Side-chain replacements in a nanobody designed against a gene transfer agent family protein

The target was a gene transfer agent family protein, or possibly one domain of it: MSDAPTHRQFFGDTERNFRLKPELVTELERITGAGIGGLSRRFFAGDFRHAELLGVIRLGLIGGGEDPETAAALIDAYAAPRPLMELYPIAVGILEVLMFGKVSTDEE

The starting nanobody, numbered sequentially along its chain: QVQLVESGGGSVQAGGSLRLSCAASGYTDSIKAMAWFRQAPGKGDERVAVIYIPVNVPNYADSVKGRFTISQDNAKNTVYLQMNSLKPEDTALYYCASYAVGPDGLLERNWGQGTQVTVSS

Modelled complex:
Amino acid sequence: MSDAPTHRQFFGDTERNFRLKPELVTELERITGAGIGGLSRRFFAGDFRHAELLGVIRLGLIGGGEDPETAAALIDAYAAPRPLMELYPIAVGILEVLMFGKVSTDEE
Amino acid sequence: QVQLVESGGGSVQAGGSLRLSCAASGYTDSIKAMAWFRQAPGKGDERVAVIYIPVNVPNYADSVKGRFTISQDNAKNTVYLQMNSLKPEDTALYYCASYAVGPDGLLERNWGQGTQVTVSS
Repeated sequence: MSDAPTHRQFFGDTERNFRLKPELVTELERITGAGIGGLSRRFFAGDFRHAELLGVIRLGLIGGGEDPETAAALIDAYAAPRPLMELYPIAVGILEVLMFGKVSTDEE
Repeated sequence: QVQLVESGGGSVQAGGSLRLSCAASGYTDSIKAMAWFRQAPGKGDERVAVIYIPVNVPNYADSVKGRFTISQDNAKNTVYLQMNSLKPEDTALYYCASYAVGPDGLLERNWGQGTQVTVSS
């Protein structure tokens, strides 16, 4: 069982896992032209391009276990036709887990 | 740096309601999101709600959807968590977090001290 920081959320027709592994972070930077730090900052601020939003979700699906063709089909079916503010929390949730990991308890 | 102070915790019987507040001070103009987490005895932490401040969009953990509502008052740099239909399983230390762009231009997460919520059956 993986303990890796994974964002889990209902998407389309079922609960799905989203995770940006290192190679997928590199790919996200390539397709967006943005560094992951700046991209994450912009997303938290509500500043994103349409392709960036869909790219985060698609690559998150691949890192969560979907093969690339299935991930693309899921985007076409369940993301591309939806209002962007319904997708936004999914994308930022993926980036939050990537940037900050799983929350630890205080040791006090 | 951002400093967070929670209030509004307490004891309530199952089915009751409480409203938590989290007031931010200091470097507040750079805050992009605020969230509520909880830590139940013997369990890990759970993010129960988040609000993305510039766009005013909330998101919730499945365990609290329909019962909890997060909202913001930007003029006061404060977020609220309205907790309705409380269950004993909601008993936890509730603490808030801020996600802000620090002086170095990087995202930072800051924590409050927390406020205890106890729900008795």

Nothing was measured in the laboratory; every structure and every effect on binding was a computational prediction.

1. N59T in CDR2, together with G105R and L107A in CDR3, was predicted to make the binder far less adherent to the target. No reliable bound arrangement emerged. In the parent sequence, N59 had rested on target P89, the G105 backbone had hydrogen-bonded to target R41, and L107 had covered target S40, R41 and F44. Placing an arginine near R41 and shrinking the leucine were both plausible liabilities, although neither was tested alone.

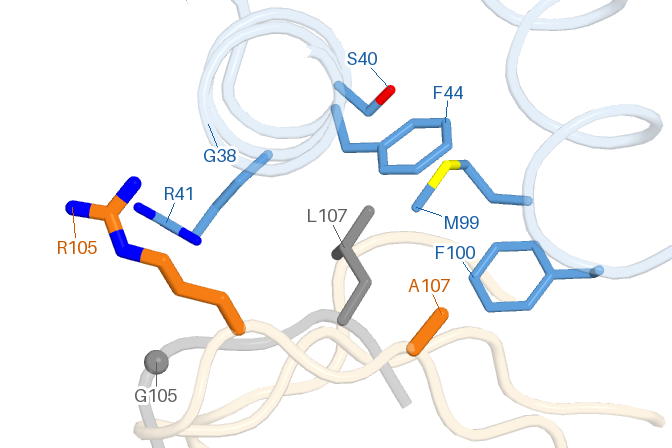
L107A and G105R near target S40, R41, F44 and F100, with old side chains in gray, new ones in orange and target residues in blue. Throughout, dashed lines are the polar contacts of just the one model drawn; some don't hold up in repeat predictions, and the text doesn't count them.

2. For V55L in CDR2, the predicted change in binding was an increase. Valine had reached only target Y88, whereas leucine also met G46 and M85, and binder V57 gained contact with Y88. The longer side chain probably filled this nonpolar patch more completely. The candidate became the parent sequence.

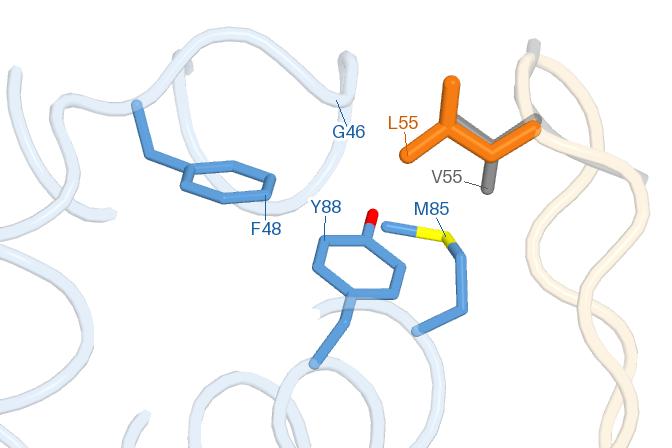
V55L with target G46, F48, M85 and Y88.

3. Assessed alone, N59T was predicted to perform like the parent sequence, and it was not retained. Asparagine had lain against target P89, which threonine scarcely reached. That contact therefore appeared dispensable, and the failure of the first candidate more likely arose from its CDR3 replacements.

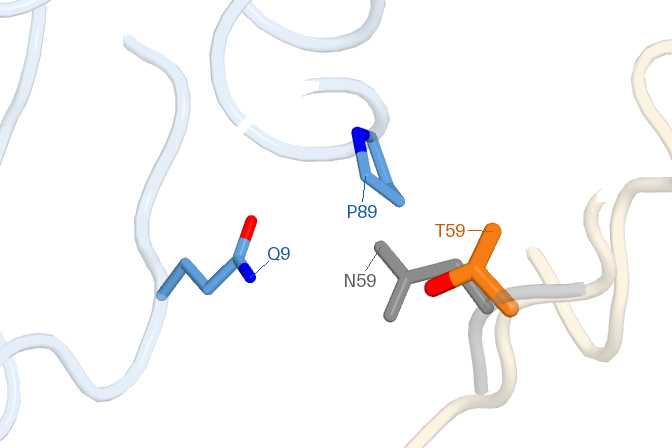
N59T with target Q9 and P89.

4. K32L in CDR1 and G105N in CDR3 together seemed to help predicted binding. Leucine kept the contacts that lysine had made with target F44 and A45, offering an uncharged side chain to a hydrophobic surface. G105 had only grazed target R41 in the parent sequence, whereas N105 lay against it and hydrogen-bonded to it through the backbone. Either replacement might have supplied the gain, and both were carried forward.

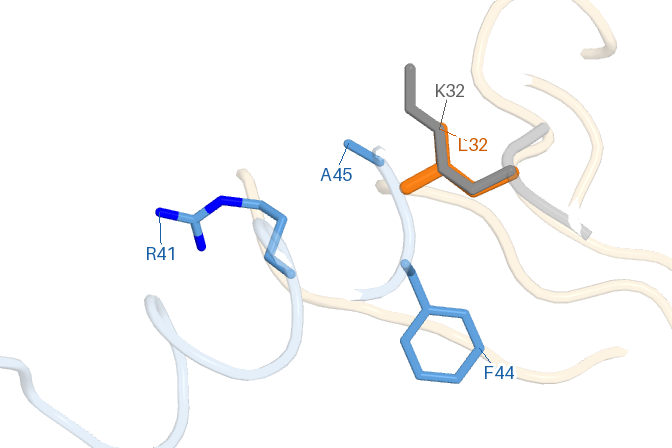
K32L with target R41, F44 and A45.

5. The L55M candidate looked, in prediction, like neither a better nor a worse binder than the parent sequence. Methionine met target G46, M85 and Y88 just as leucine had, suggesting that the patch accepted either flexible nonpolar side chain of this size. Leucine was kept.

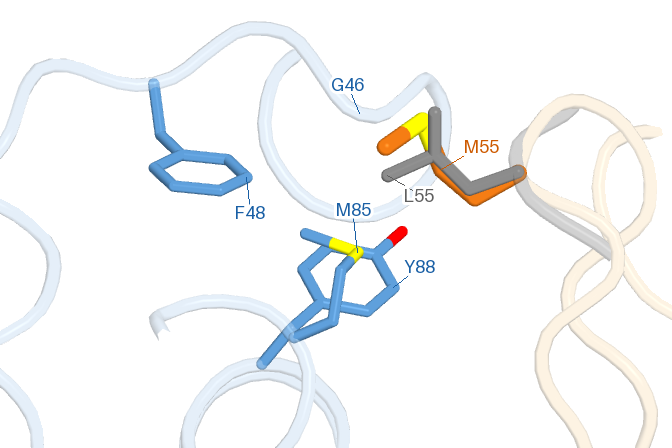
L55M with target G46, F48, M85 and Y88.

6. Judged against the parent sequence, the candidate bearing A100G and E108N in CDR3 had a predicted hold that was neither firmer nor looser. Binder position 100 made no consistent contact as alanine or glycine, and position 108 only brushed target F100 as glutamate or asparagine. Both seemed peripheral to recognition, and neither replacement was adopted.

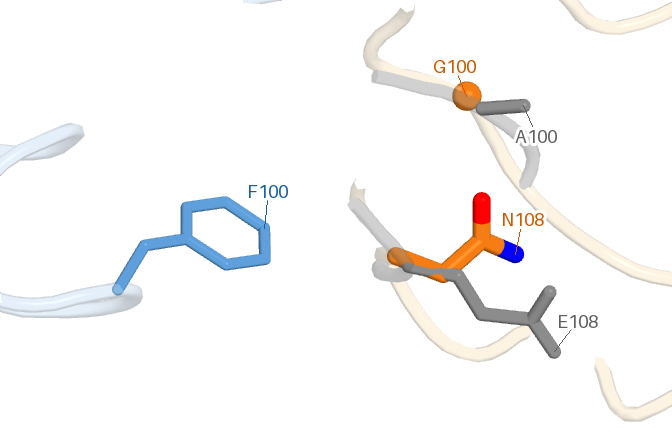
E108N and A100G with target F100.

7. L106I and E108N, both in CDR3, left the binder no more or less adherent in the model. Neither leucine nor isoleucine at 106 engaged the target steadily, and N108 again skimmed target F100. Binder L107 lost its contacts with target S40 and R41 without evident cost. The parent sequence was unchanged.

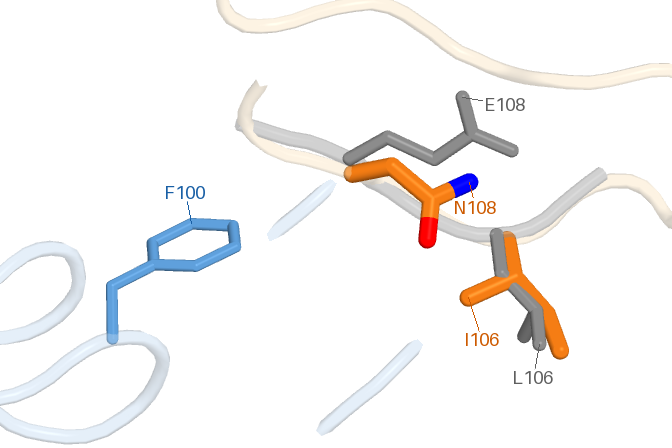
E108N and L106I with target F100.

8. For N59Y in CDR2 with R109E in CDR3, the computed change in binding was a large decrease. Tyrosine preserved the hydrogen bond to target Q9 and the contact with P89 that asparagine made in the parent sequence. Glutamate still touched target F100 but lost the arginine's hydrogen bond to its backbone, and binder A33 parted from target F44. R109E was the likelier cause, since a carboxylate cannot donate a hydrogen bond to a backbone carbonyl, but it was not isolated.

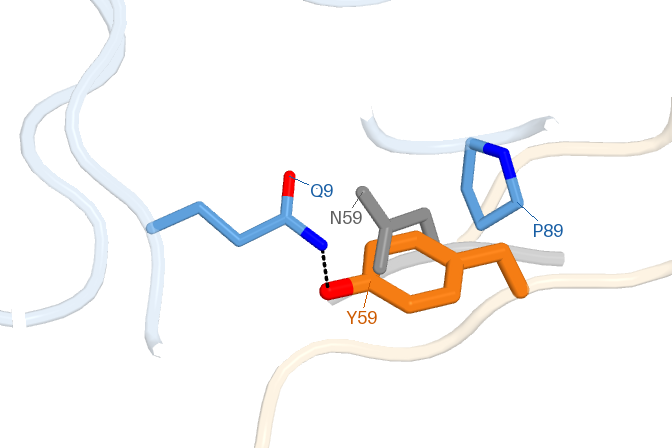
N59Y with target Q9 and P89.

9. The candidate combining L32F in CDR1 with L55I and P58L in CDR2 was predicted to underperform the parent sequence by a wide margin. F32 kept target F44 but lost A45, I55 kept target M85 and Y88 but lost G46, and L58 gave up the proline's marginal contact with target P89. Binder A33 and Y99 also left target F44, and N59 left P89, although L107 gained target M99. Such scattered changes suggested that the loops had shifted, with no single replacement clearly responsible.

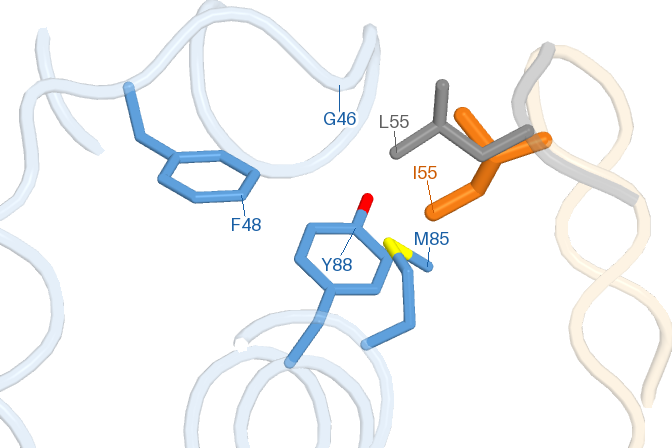
L55I with target G46, F48, M85 and Y88.

10. A33P in CDR1 and L107P in CDR3 appeared to hurt predicted binding severely, and no dependable complex was obtained. A33 had touched target F44, while L107 had spanned target S40, R41, F44 and F100. Proline restricts the backbone and lacks an amide hydrogen, so either replacement could have distorted a loop facing this aromatic surface.

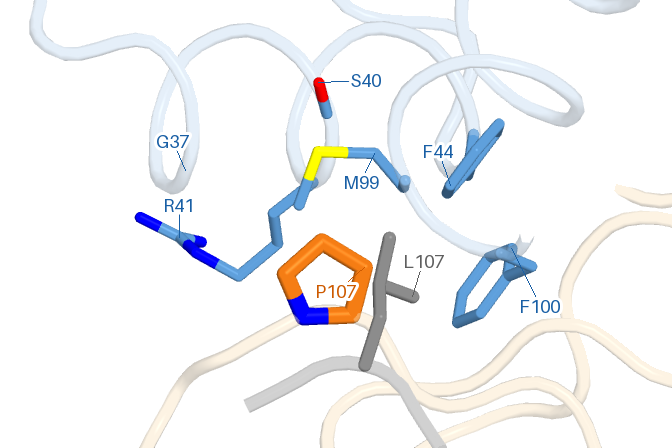
L107P with target S40, R41, F44 and F100.

11. With L32E in CDR1, L55T in CDR2 and N105G in CDR3, the modelled candidate looked like a much worse binder than the parent sequence. Its placement on the target was uncertain. Glutamate put a negative charge where leucine had met target F44 and A45, and threonine was shorter and more polar than the leucine beside target G46, M85 and Y88. Because glycine at 105 had been tolerated earlier, the other replacements were stronger suspects than the removal of the asparagine beside target R41.

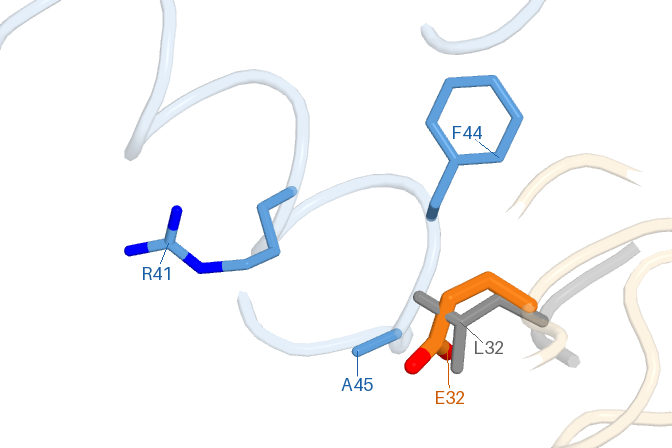
L32E, overlaid on the parent sequence's pose, with target R41, F44 and A45.

12. Relative to the parent sequence, Y52A and P58G in CDR2 with R109F in CDR3 gave a far looser predicted hold. No convincing binding mode remained. Y52 had contacted target F44, Y88, P89 and V92 and hydrogen-bonded to E96, a role that alanine could hardly fill. Phenylalanine could not reproduce the side-chain hydrogen bonding of R109 to the target F100 backbone, and glycine may have loosened CDR2 where proline had grazed target P89. These effects could not be separated.

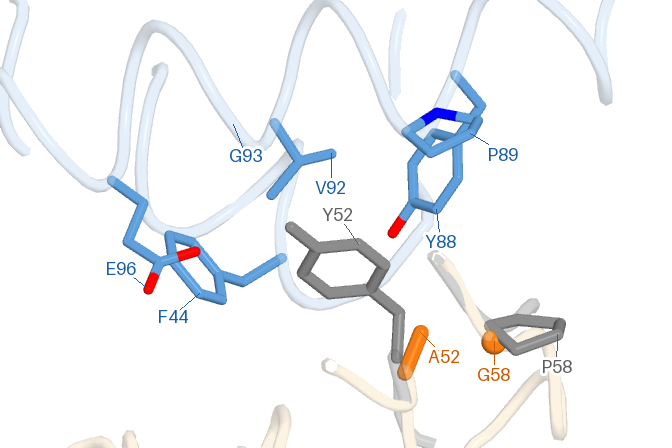
Y52A and P58G, overlaid on the parent sequence's pose, with target F44, Y88, P89, V92 and E96.

13. E108N by itself made the binder neither more nor less adherent in prediction, and it was set aside. Position 108 remained at the fringe of target F100, and binder L107 again withdrew from target S40 and R41. Neither those leucine contacts nor the negative charge at 108 seemed necessary.

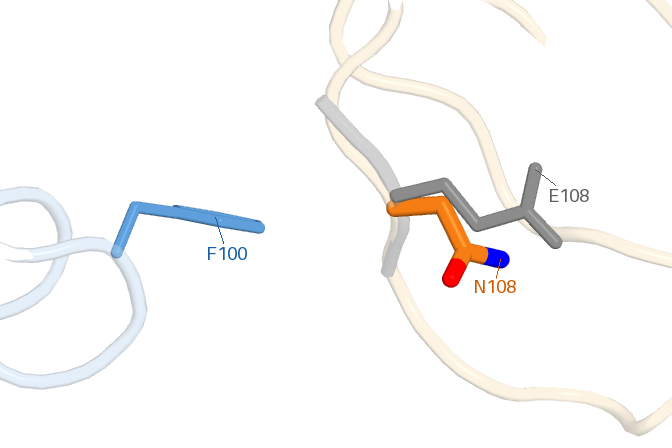
E108N with target F100.

14. For L32R in CDR1 with N105D and L107F in CDR3, the predicted change in binding was an increase. R32 kept target F44 but not A45, and D105 made no steady contact, forfeiting the hydrogen bond to target R41. F107 retained target S40 and F100 and exchanged R41 and F44 for G37 and M99. Binder V101 gained target F44 and F100 as binder A33 and Y99 left F44, and R109 added a hydrogen bond to the target G101 backbone. A better seating of CDR3 around the new aromatic ring was a plausible explanation, though L107F was not tested alone. All three replacements entered the parent sequence.

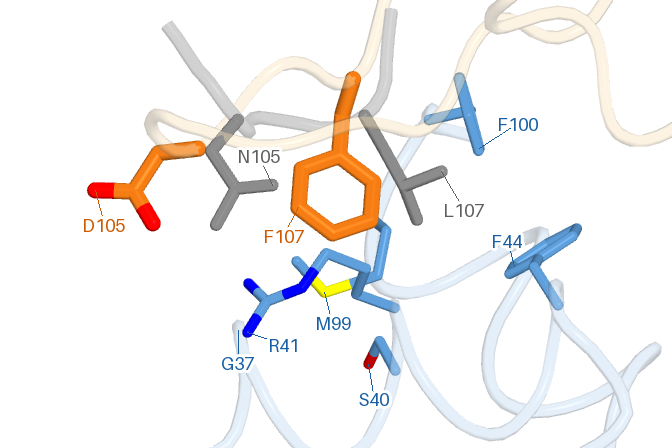
L107F and N105D with target G37, S40, R41, M99 and F100.

15. A candidate carrying L55F in CDR2 with F107Y and E108G in CDR3 was predicted to fall far short of the parent sequence. F55 added target F48 to the leucine's contacts, Y107 lost target G37 and S40, and G108 remained marginal to target F100. Binder D45 gained a hydrogen bond to target T105 and P54 reached target G46, but Y52 left target F44 and V57 left Y88. The ring at 55 may have displaced its neighbours, or the hydroxyl at 107 may have fitted poorly; the new contacts evidently did not compensate.

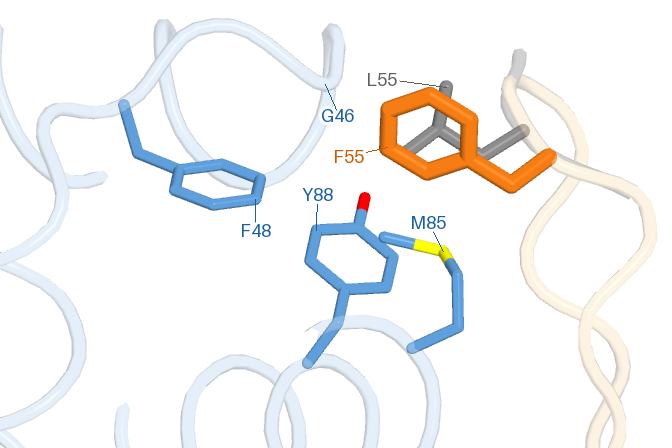
L55F with target G46, F48, M85 and Y88.

16. Y99A in CDR3 seemed to hurt predicted binding. Tyrosine had lain against target E96 and F100 and hydrogen-bonded to E96, whereas alanine retained only F100. Binder R109 formed a salt bridge with E96 but lost its hydrogen bonds to the backbone of target F100 and G101. The tyrosine thus appeared both to engage E96 and to help keep the arginine in position, and it was retained.

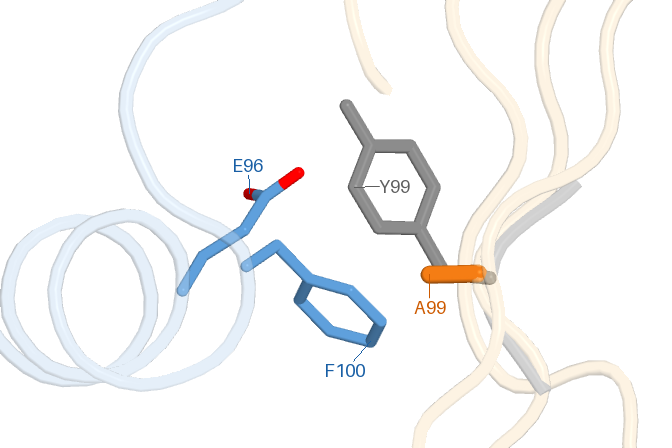
Y99A with target E96 and F100.

17. The candidate with V57D in CDR2 and R109N in CDR3 looked far weaker in prediction than the parent sequence. The model could not place it with confidence. Aspartate introduced a charge where valine had met the rings of target Y88 and P89, and asparagine was probably too short to reach the target F100 and G101 backbone as arginine had. Either could have accounted for the result.

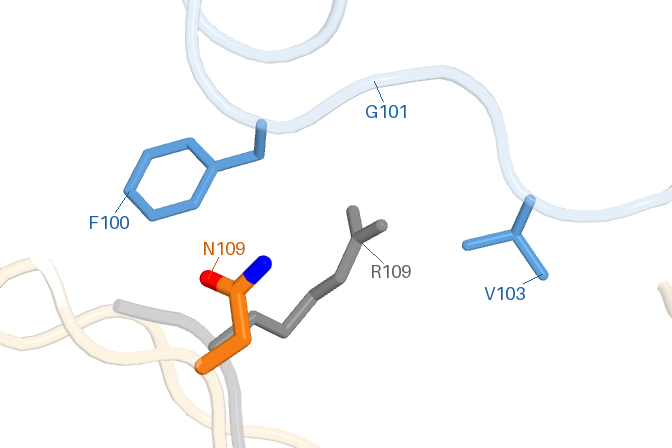
R109N, overlaid on the parent sequence's pose, with target F100, G101 and V103.

18. Compared with the parent sequence, V101H in CDR3 had a much looser predicted hold. Valine had nestled among target R41, F44 and F100; histidine kept only R41, to which it formed a hydrogen bond. Binder F107 lost target G37, S40 and M99, while binder R32 regained target A45 and binder A33 and Y99 returned to target F44. The larger, polar ring apparently disrupted the hydrophobic fit of CDR3, at a cost the hydrogen bond could not repay.

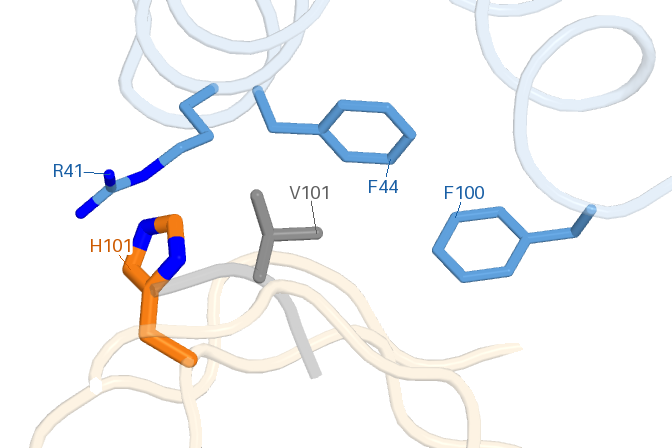
V101H with target R41, F44 and F100.

The best design was candidate 14, which differed from the start by K32R, V55L, G105D and L107F. It had a confidently modelled interface and was predicted to bind far better than the starting nanobody.

Its sequence was: QVQLVESGGGSVQAGGSLRLSCAASGYTDSIRAMAWFRQAPGKGDERVAVIYIPLNVPNYADSVKGRFTISQDNAKNTVYLQMNSLKPEDTALYYCASYAVGPDDLFERNWGQGTQVTVSS

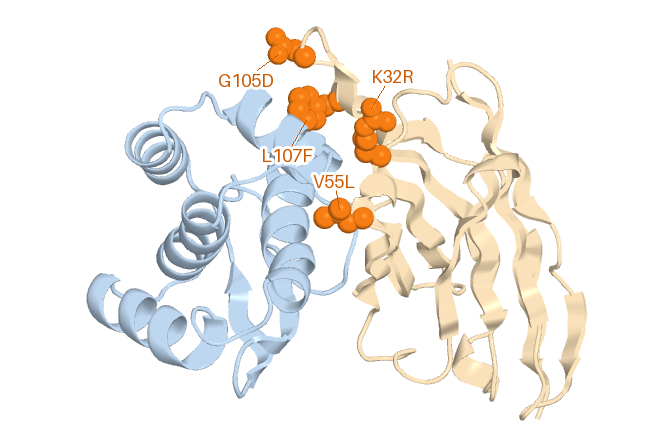
The final complex, with the target in pale blue, the binder in pale orange and side chains differing from the start as orange spheres.

Overall, the predictions favored nonpolar coverage of the target's helical surface, supported by hydrogen bonds. Single replacements gave the clearest evidence: leucine or methionine at binder position 55 for target G46, M85 and Y88; compact, nonpolar valine at 101 for target R41, F44 and F100; and tyrosine at 99 for target E96 and F100.

Combined replacements pointed less directly to keeping binder Y52 across target F44, Y88, P89, V92 and E96, V57 against target Y88 and P89, and F107 against target G37, S40, M99 and F100. They also favored R109 as a long hydrogen-bond donor to the target F100 and G101 backbone. The framework contributed a salt bridge from R47 to target E96 and contacts from F37, D45 and W111 to target V103, none of which was varied.

Binder position 32 accommodated lysine, leucine or arginine beside target F44, and positions 59, 100, 106 and 108 tolerated modest changes. The predictions argued against histidine at 101 and alanine at 99 and, less certainly, against acidic residues at 32, 57 or 109, proline at 33 or 107, a small side chain at 52 or 107, and β-branched or aromatic residues at 55.